# Fitting an antibody to a strand, an acidic helix and a loop

How do you hold on to a surface that offers exposed backbone, a row of carboxylates and only scattered hydrophobic side chains? Water is already a good partner for the polar groups, so a binder must replace the hydrogen bonds it displaces while finding nonpolar surface to cover. That was the problem posed by our target, an anti-sigma factor antagonist from a Spirochaetota bacterium.

The target sequence: MKVEQRINYGYVIYDITGDITYDNFTEIEDAIKDTLPDNFINVVLNIERVPYINSSALGWLVKLMKEVNAKGYHFFLMNVNQEIMGLLKLTNTLQYFKIIPNEQVLVEKEKKKELDKILNEIEEEKQE

The starting antibody Fv: VH: EVQLQQSGPELVKPGASVKMSCKASGYTETDRLVHWNKQSHGKSLEWIGYISDSGVYSGYNHKFKGKATLTVDKSSSTAYMDVRTLTSEDSAVYYCGRGPGITLKYWGQGTTLTVSS VL: DVLMTQTPLSLPVSLGDQASISCRSSQTYLNSNVKIYVEWYLQKPGQSPKLLIYKNSNRASGVPDRFSGSGSGTDFTLKISRVEAEDLGVYYCFQNYVPPFTFGGGTKLEIK

Computed backbone of the complex, before any changes:
């Protein structure tokens, strides 16, 4: 398993490659603990390249999500494949996760925020 | 007390690769990240990236992706940086650094790399 | 990438003077959820950088109280209330909250 951090669109994104298992899950916890900046509120696990999550790792992923949210962050999964989506539904854990379908959703959110900011600046200049 | 000992100076030819090391001592559980920085002669520092003590999680400055590769040998508490396809632009002092957390309190002494034809 | 711009590039002083060094981040993000914090480092000739200030205003252990950091938004300042000979060297601001982490260009504190 590999974990690579990046920041785009106001989100801290962890790109995970490989299966998530009980034996390797602590690396994701450690990555978040060591690298998540104090000022970010949006945290994403990108699981596009995660073929499989076993059932013991899933319960633990729910625990991680709850811990991150309790610190004032917003925890998301991104690019959840059909097999993992099915597992979340079967185990009744889907309801605990906020899911971003794909990265394009974040791109479009950022474009909208930039437009809104430009429009606010124009309104403020007119009120001078 | 954390101490970081880096490998000695390197003189290499263009097109070659070099692998430099950073060995930590006096340190175990609270600081998992090793950071690497480049300082060209007479210039500012550039952050290259970090790697965890496990070697599992990392982050790279996009400017150094494909140029630098970070690895770790857990058994010896040694981090490595491999710099490939060397040019004169790669001549610099390279520093390893460690936390606490994201703060670079501990620095190695630097490894001087000279790329000369 | 967040660009950190330091001013001045060179700061000549007499011993005992007050010194002030500025660091400005580029307009950082389209998203107001992200703030930049800075650290300050001193590098003396032939030495590794030494941490002075972290998270804008916190002095590192063993750093004299004549060093103070401040700032918010995009503007950050390091002040030295009474410059001593051991304070001479190059000062760098550094942001380590938004990858890629970035240093300022440096400010050389030197005798007039």

All structures and binding changes here came from computation, and none was observed in an experiment. Numbering runs sequentially along each chain. Antibody residues are marked VH or VL, and the rest belong to the target.

In the starting model, the backbone of VH V56 and VH S58 hydrogen-bonded to the target's first strand at V3 and Q5. On the neighboring helix, VH R32 formed salt bridges with D30 and D34, while VH Y57 lay across both strand and helix. The light chain reached I7 and the loop residue F40. Each variant carried a single substitution and was compared with the template, meaning the best design up to that point.

## CDR-L1 at the rim

We begin with VL L30->S, which was predicted to be harmless, leaving the design about level with the template. The leucine had only grazed E114, and the serine found no lasting partner, although VL Y97 picked up a contact with D38. The leucine had probably contributed little. With no clear gain, the template stayed as it was.

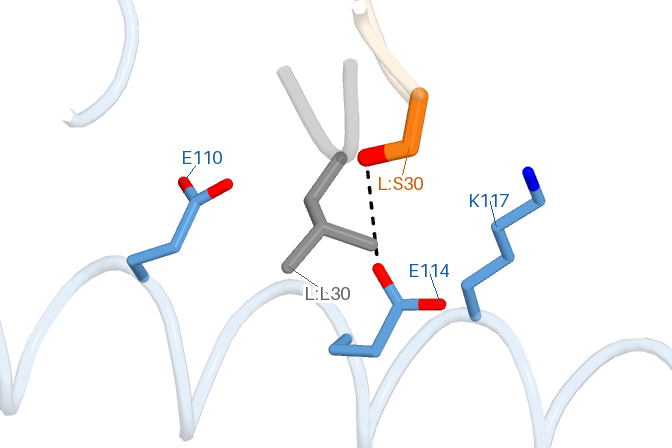
VL L30->S near E110, E114 and K117, with the old side chain in gray, the new one in orange and target residues in blue. Only one of the repeated predictions is pictured each time, with dashes for its possible hydrogen bonds; a bond that most other predictions lack is treated as absent in the text.

Next door, VL Y29->R was predicted to stabilize the complex, and this variant became the template. Neither tyrosine nor arginine made steady contact with the target, and the new packing appeared elsewhere, between VH L33 and T35. The contacts therefore offered no direct explanation. A positive charge may have suited this acidic target from a distance, but that is an inference.

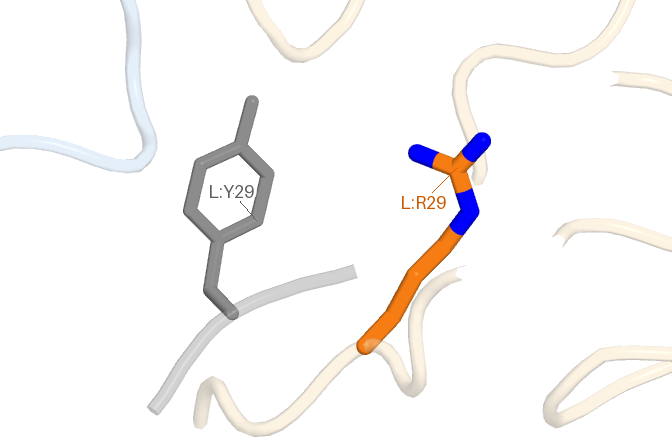
VL Y29->R, with the old binder laid onto the new pose and no target residue close enough to be drawn.

## Along the strand and across the helix

In CDR-H2, VH S58->T was predicted to be very harmful. The serine's backbone had hydrogen-bonded to that of V3 and Q5, whereas with threonine the complex could not be modelled reliably. Threonine keeps the hydroxyl and is usually comfortable in a strand, so the added methyl group may simply have lacked room where the backbones met.

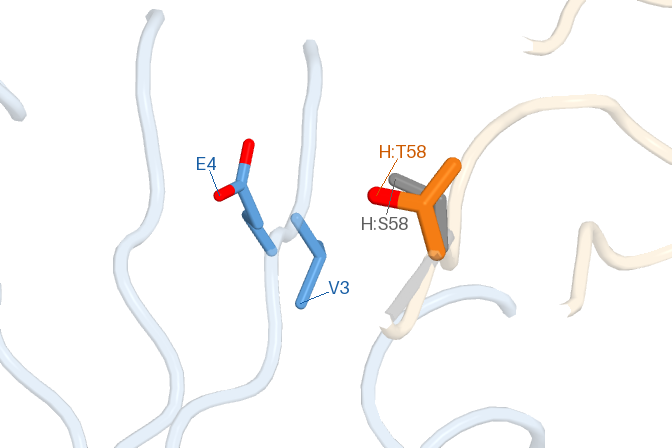
VH S58->T beside V3 and E4, with the variant laid onto the template's pose.

The prediction for VL P99->L, in CDR-L3, was that it would destabilize the complex. Proline had rested against I7 and P37. Leucine kept I7 and reached Q5 and R6, but left P37. Elsewhere, VL K55 gained a salt bridge with D38, while VH L33 and VH Y57 both lost T35. The longer side chain seems to have shifted the fit, and the new contacts did not make up for it.

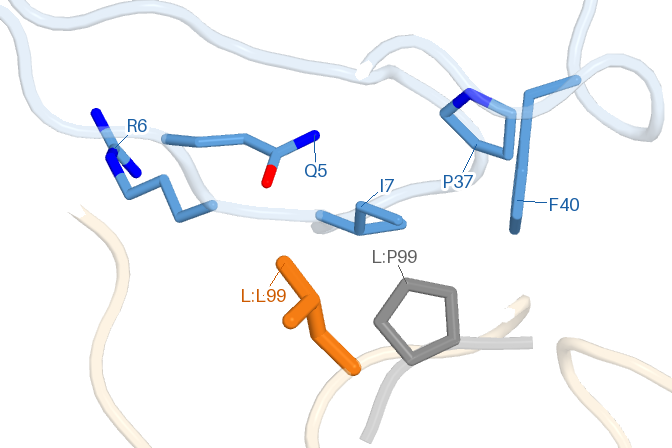
VL P99->L among Q5, R6, I7, P37 and F40.

A strongly destabilizing effect was predicted for VH Y57->H. Tyrosine had covered V3, D30, A31, D34 and T35, and had hydrogen-bonded to D34. No dependable binding arrangement emerged with histidine. Although also aromatic, its ring is smaller and more polar, and it probably could not both cover that surface and reach the aspartate.

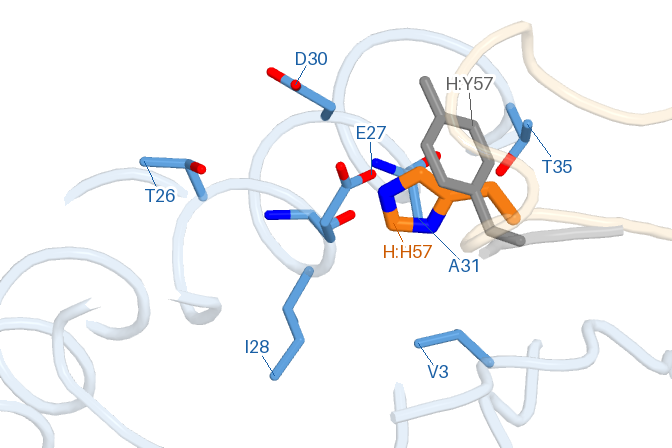
VH Y57->H near V3, E27, D30, A31 and T35, shown on the template's pose.

Back in CDR-L3, VL P99->D was predicted to do considerable harm. Proline's contacts with I7 and P37 gave way to a model too uncertain to interpret. A carboxylate is costly to bury against nonpolar side chains. And like leucine, aspartate would have removed the ring that restrained the loop's backbone.

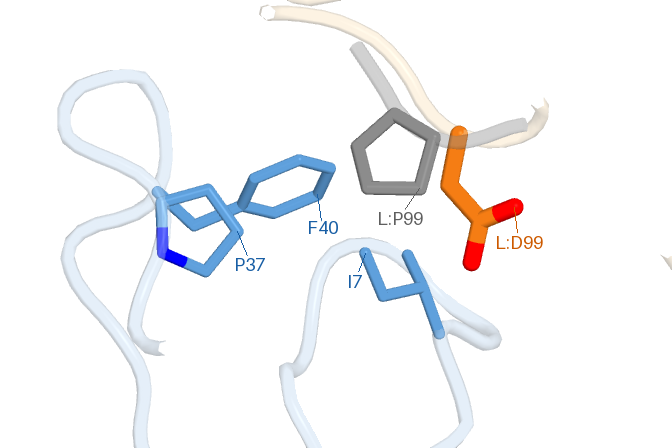
VL P99->D next to I7, P37 and F40, superimposed on the template's pose.

## Light-chain tyrosines near the target's loop

VL Y97->L was predicted to destabilize the complex severely. In the template this tyrosine lay against N39, and with leucine the antibody had no well-defined placement. A flat ring can stack against an asparagine's amide in a way that a branched aliphatic group cannot, though the ring may also have helped shape CDR-L3.

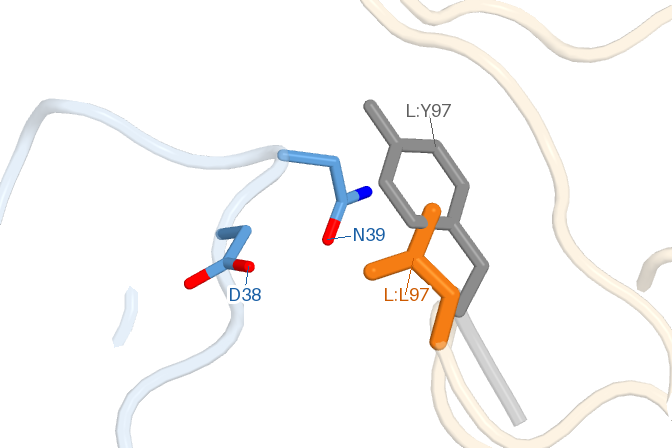
VL Y97->L by D38 and N39, with the variant placed on the template's pose.

Removing just a hydroxyl, with VL Y37->F in CDR-L1, was predicted to be highly harmful. The tyrosine had no persistent contact with the target, yet the phenylalanine variant gave no trustworthy complex. The interface contacts did not account for this. Perhaps the hydroxyl supported the antibody's own loop structure.

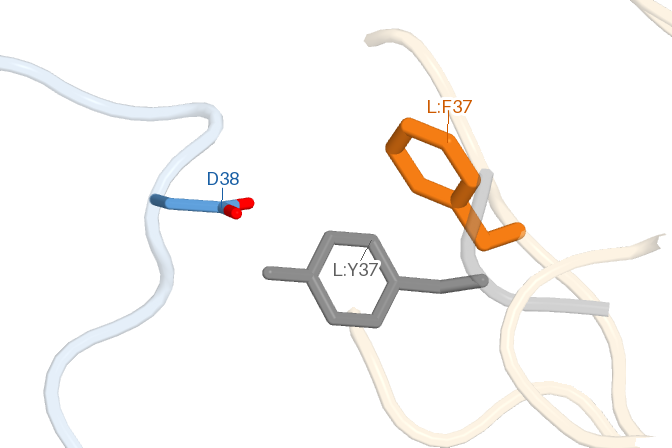
VL Y37->F in the vicinity of D38.

## CDR-H2 and the acidic face

For VH Y57->R, the prediction was a large destabilization. Arginine might look like a natural partner for D30 and D34, but its position at the interface could not be established. The tyrosine had also covered the nonpolar V3 and A31, and a flexible, charged side chain was presumably a poor replacement there.

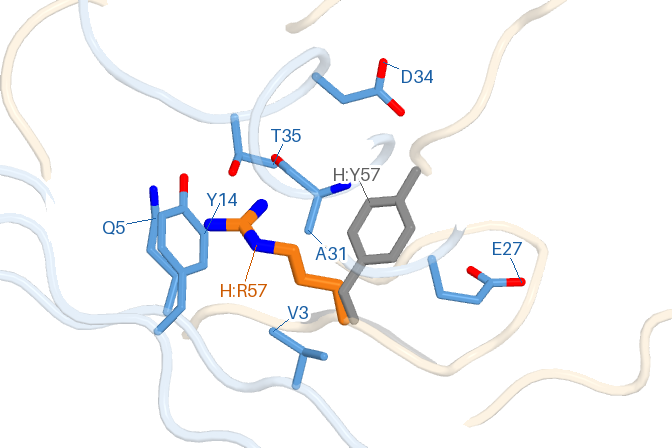
VH Y57->R near V3, Q5, E27, A31, D34 and T35, overlaid on the template's pose.

VH S54->D was predicted to be very harmful to binding. Serine had hydrogen-bonded to E27, and the aspartate variant did not settle into a credible complex. The likely chemistry was straightforward: a hydrogen-bond donor had been replaced by a negative charge, facing a glutamate.

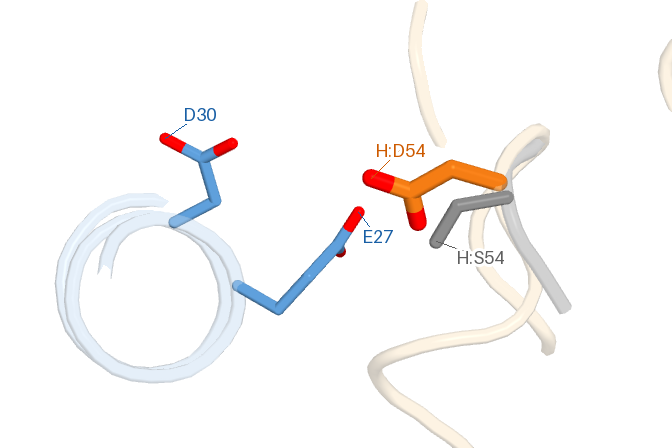
VH S54->D opposite E27 and D30, drawn on the template's pose.

At the same position, VH S54->P was also predicted to destabilize the complex greatly. The model was again unreliable, leaving no sign of a replacement for the bond to E27. Proline carries no charge, so repulsion could not explain both results. What both substitutions lacked was serine's donor hydroxyl, and proline may have distorted the turn as well.

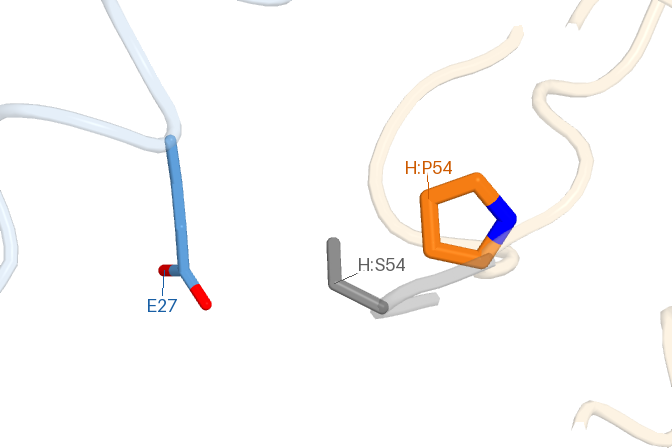
VH S54->P alongside E27.

With VH Y57->K, the predicted harm was severe. Lysine offered neither the ring that had spanned V3 and the helix nor the hydroxyl directed at D34, and its binding mode remained unresolved. Taken with histidine and arginine, this suggested that the position needed tyrosine's shape and reach more than a basic group.

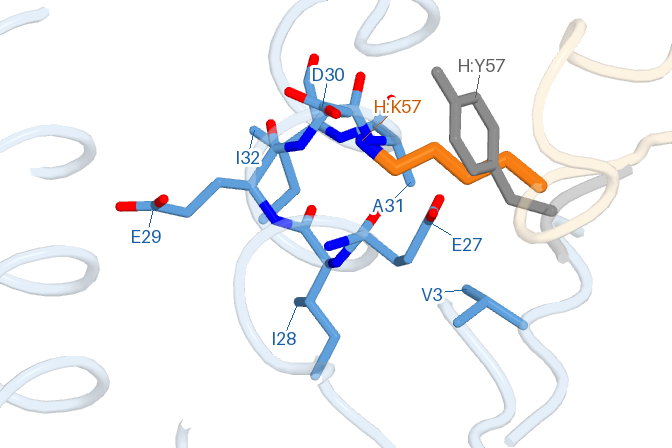
VH Y57->K near V3, E27, D30 and A31, laid onto the template's pose.

Enlarging a ring, through VH Y50->W, was predicted to be strongly destabilizing. Tyrosine had hydrogen-bonded to Q5 while leaning on T35, and tryptophan yielded no convincing arrangement. The indole is wider and carries its donor in a different place, so it may have crowded the gap and missed the glutamine.

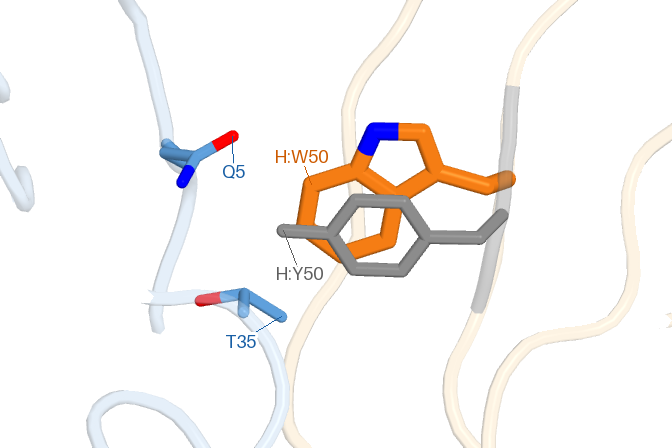
VH Y50->W with Q5 and T35.

## Around CDR-L3

VL V98->H was predicted to be decidedly harmful, and by a wide margin. Valine had touched F40 in the starting design but held no steady contact in the template, and the histidine complex was too uncertain to read. Lost contacts were thus no explanation. A larger, more polar side chain may have fitted badly near F40 or disturbed its own loop.

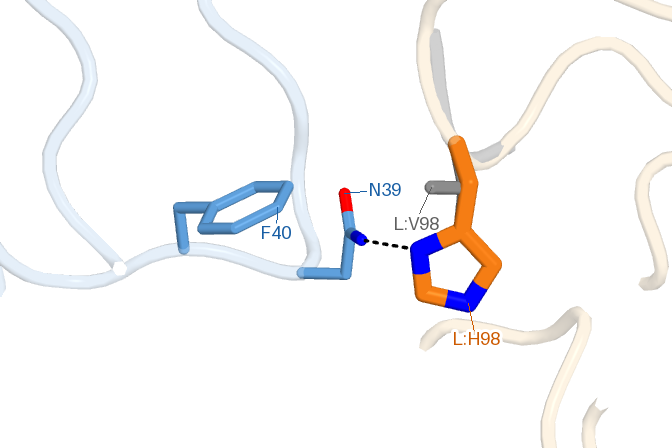
VL V98->H close to N39 and F40.

Adding a hydroxyl, with VL F101->Y, was predicted to be helpful, and the variant took over as the template. Phenylalanine had made no regular contact with the target, while tyrosine just brushed T35. Meanwhile VH L33 lost its packing on T35, and VH Y57 lost its packing on D34 but kept the hydrogen bond. These small changes did not clearly explain the gain, although a hydroxyl may have suited the polar surroundings.

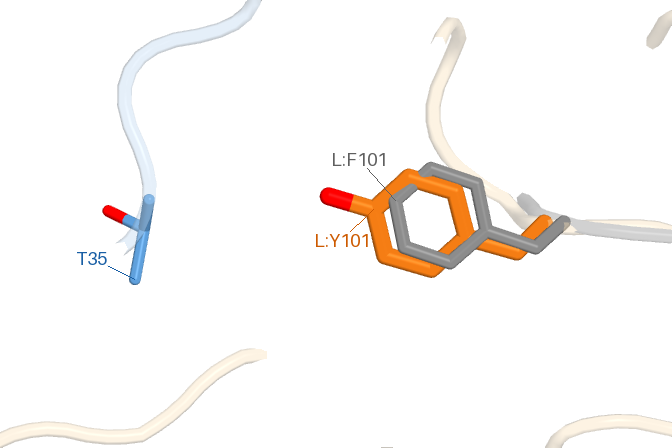
VL F101->Y near T35.

On this template, which carried VL R29 and VL Y101, VL P99->L was predicted to destabilize the complex markedly. As before, leucine exchanged proline's contacts with I7 and P37 for Q5, R6 and I7. Seeing the same shift in both backgrounds supported the idea that proline's compact ring fitted here better than a longer hydrophobic side chain.

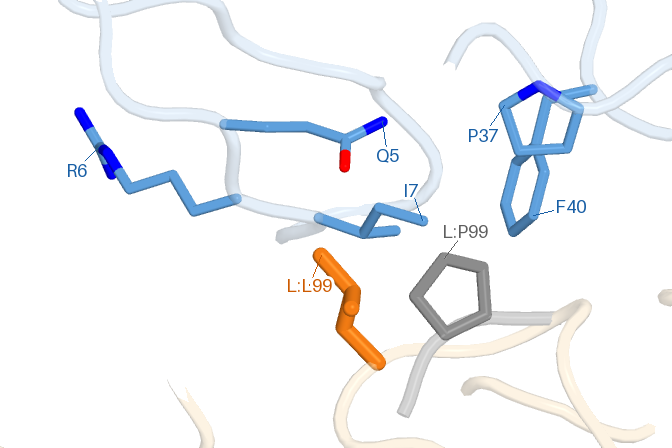
VL P99->L in the VL Y101 background, with Q5, R6, I7, P37 and F40.

## The whole interface

The best design carried VL Y29->R and VL F101->Y. It was predicted to bind much better than the starting antibody, with moderate confidence in the modelled interface.

Its sequence: VH: EVQLQQSGPELVKPGASVKMSCKASGYTETDRLVHWNKQSHGKSLEWIGYISDSGVYSGYNHKFKGKATLTVDKSSSTAYMDVRTLTSEDSAVYYCGRGPGITLKYWGQGTTLTVSS VL: DVLMTQTPLSLPVSLGDQASISCRSSQTRLNSNVKIYVEWYLQKPGQSPKLLIYKNSNRASGVPDRFSGSGSGTDFTLKISRVEAEDLGVYYCFQNYVPPYTFGGGTKLEIK

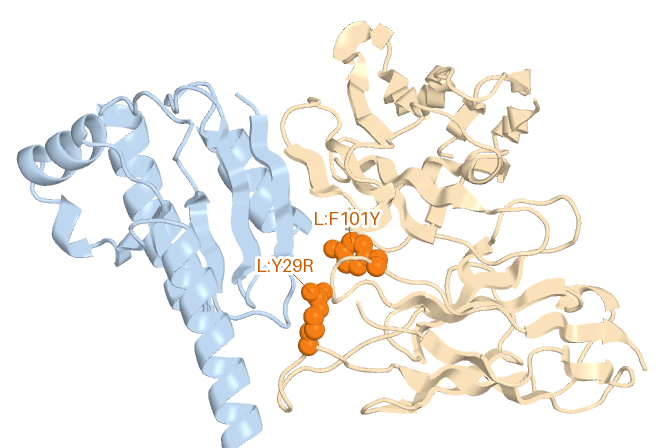
The final complex, with the target in pale blue, the binder in pale orange and the side chains that differ from the start as orange spheres.

So what did this target want from a binder? Along the strand, the predictions favored backbone pairing through VH G55, VH V56 and VH S58, with a small, unbranched serine at VH 58. They favored tyrosine at VH 57, to cover V3 and A31 and bond to D34, and tyrosine at VH 50, to join Q5 and T35. Opposite E27, they preferred a small hydrogen-bond donor at VH 54. The salt bridges from VH R32 to D30 and D34, and from VH K65 to E4, were present in both the starting and final models, but those positions were never varied.

In the light chain, the predictions favored proline at VL 99 against I7 and P37, the compact valine at VL 98 near F40, and tyrosines at VL 37 and VL 97. They argued against acids facing E27 or the nonpolar patch at I7, against trading VH Y57 for a basic residue, and against extra bulk at VH 50, VH 58, VL 98 or VL 99. The predicted gains came from leaving that core intact and placing arginine at VL 29 and tyrosine at VL 101, where the side chains had little or no direct contact with the target.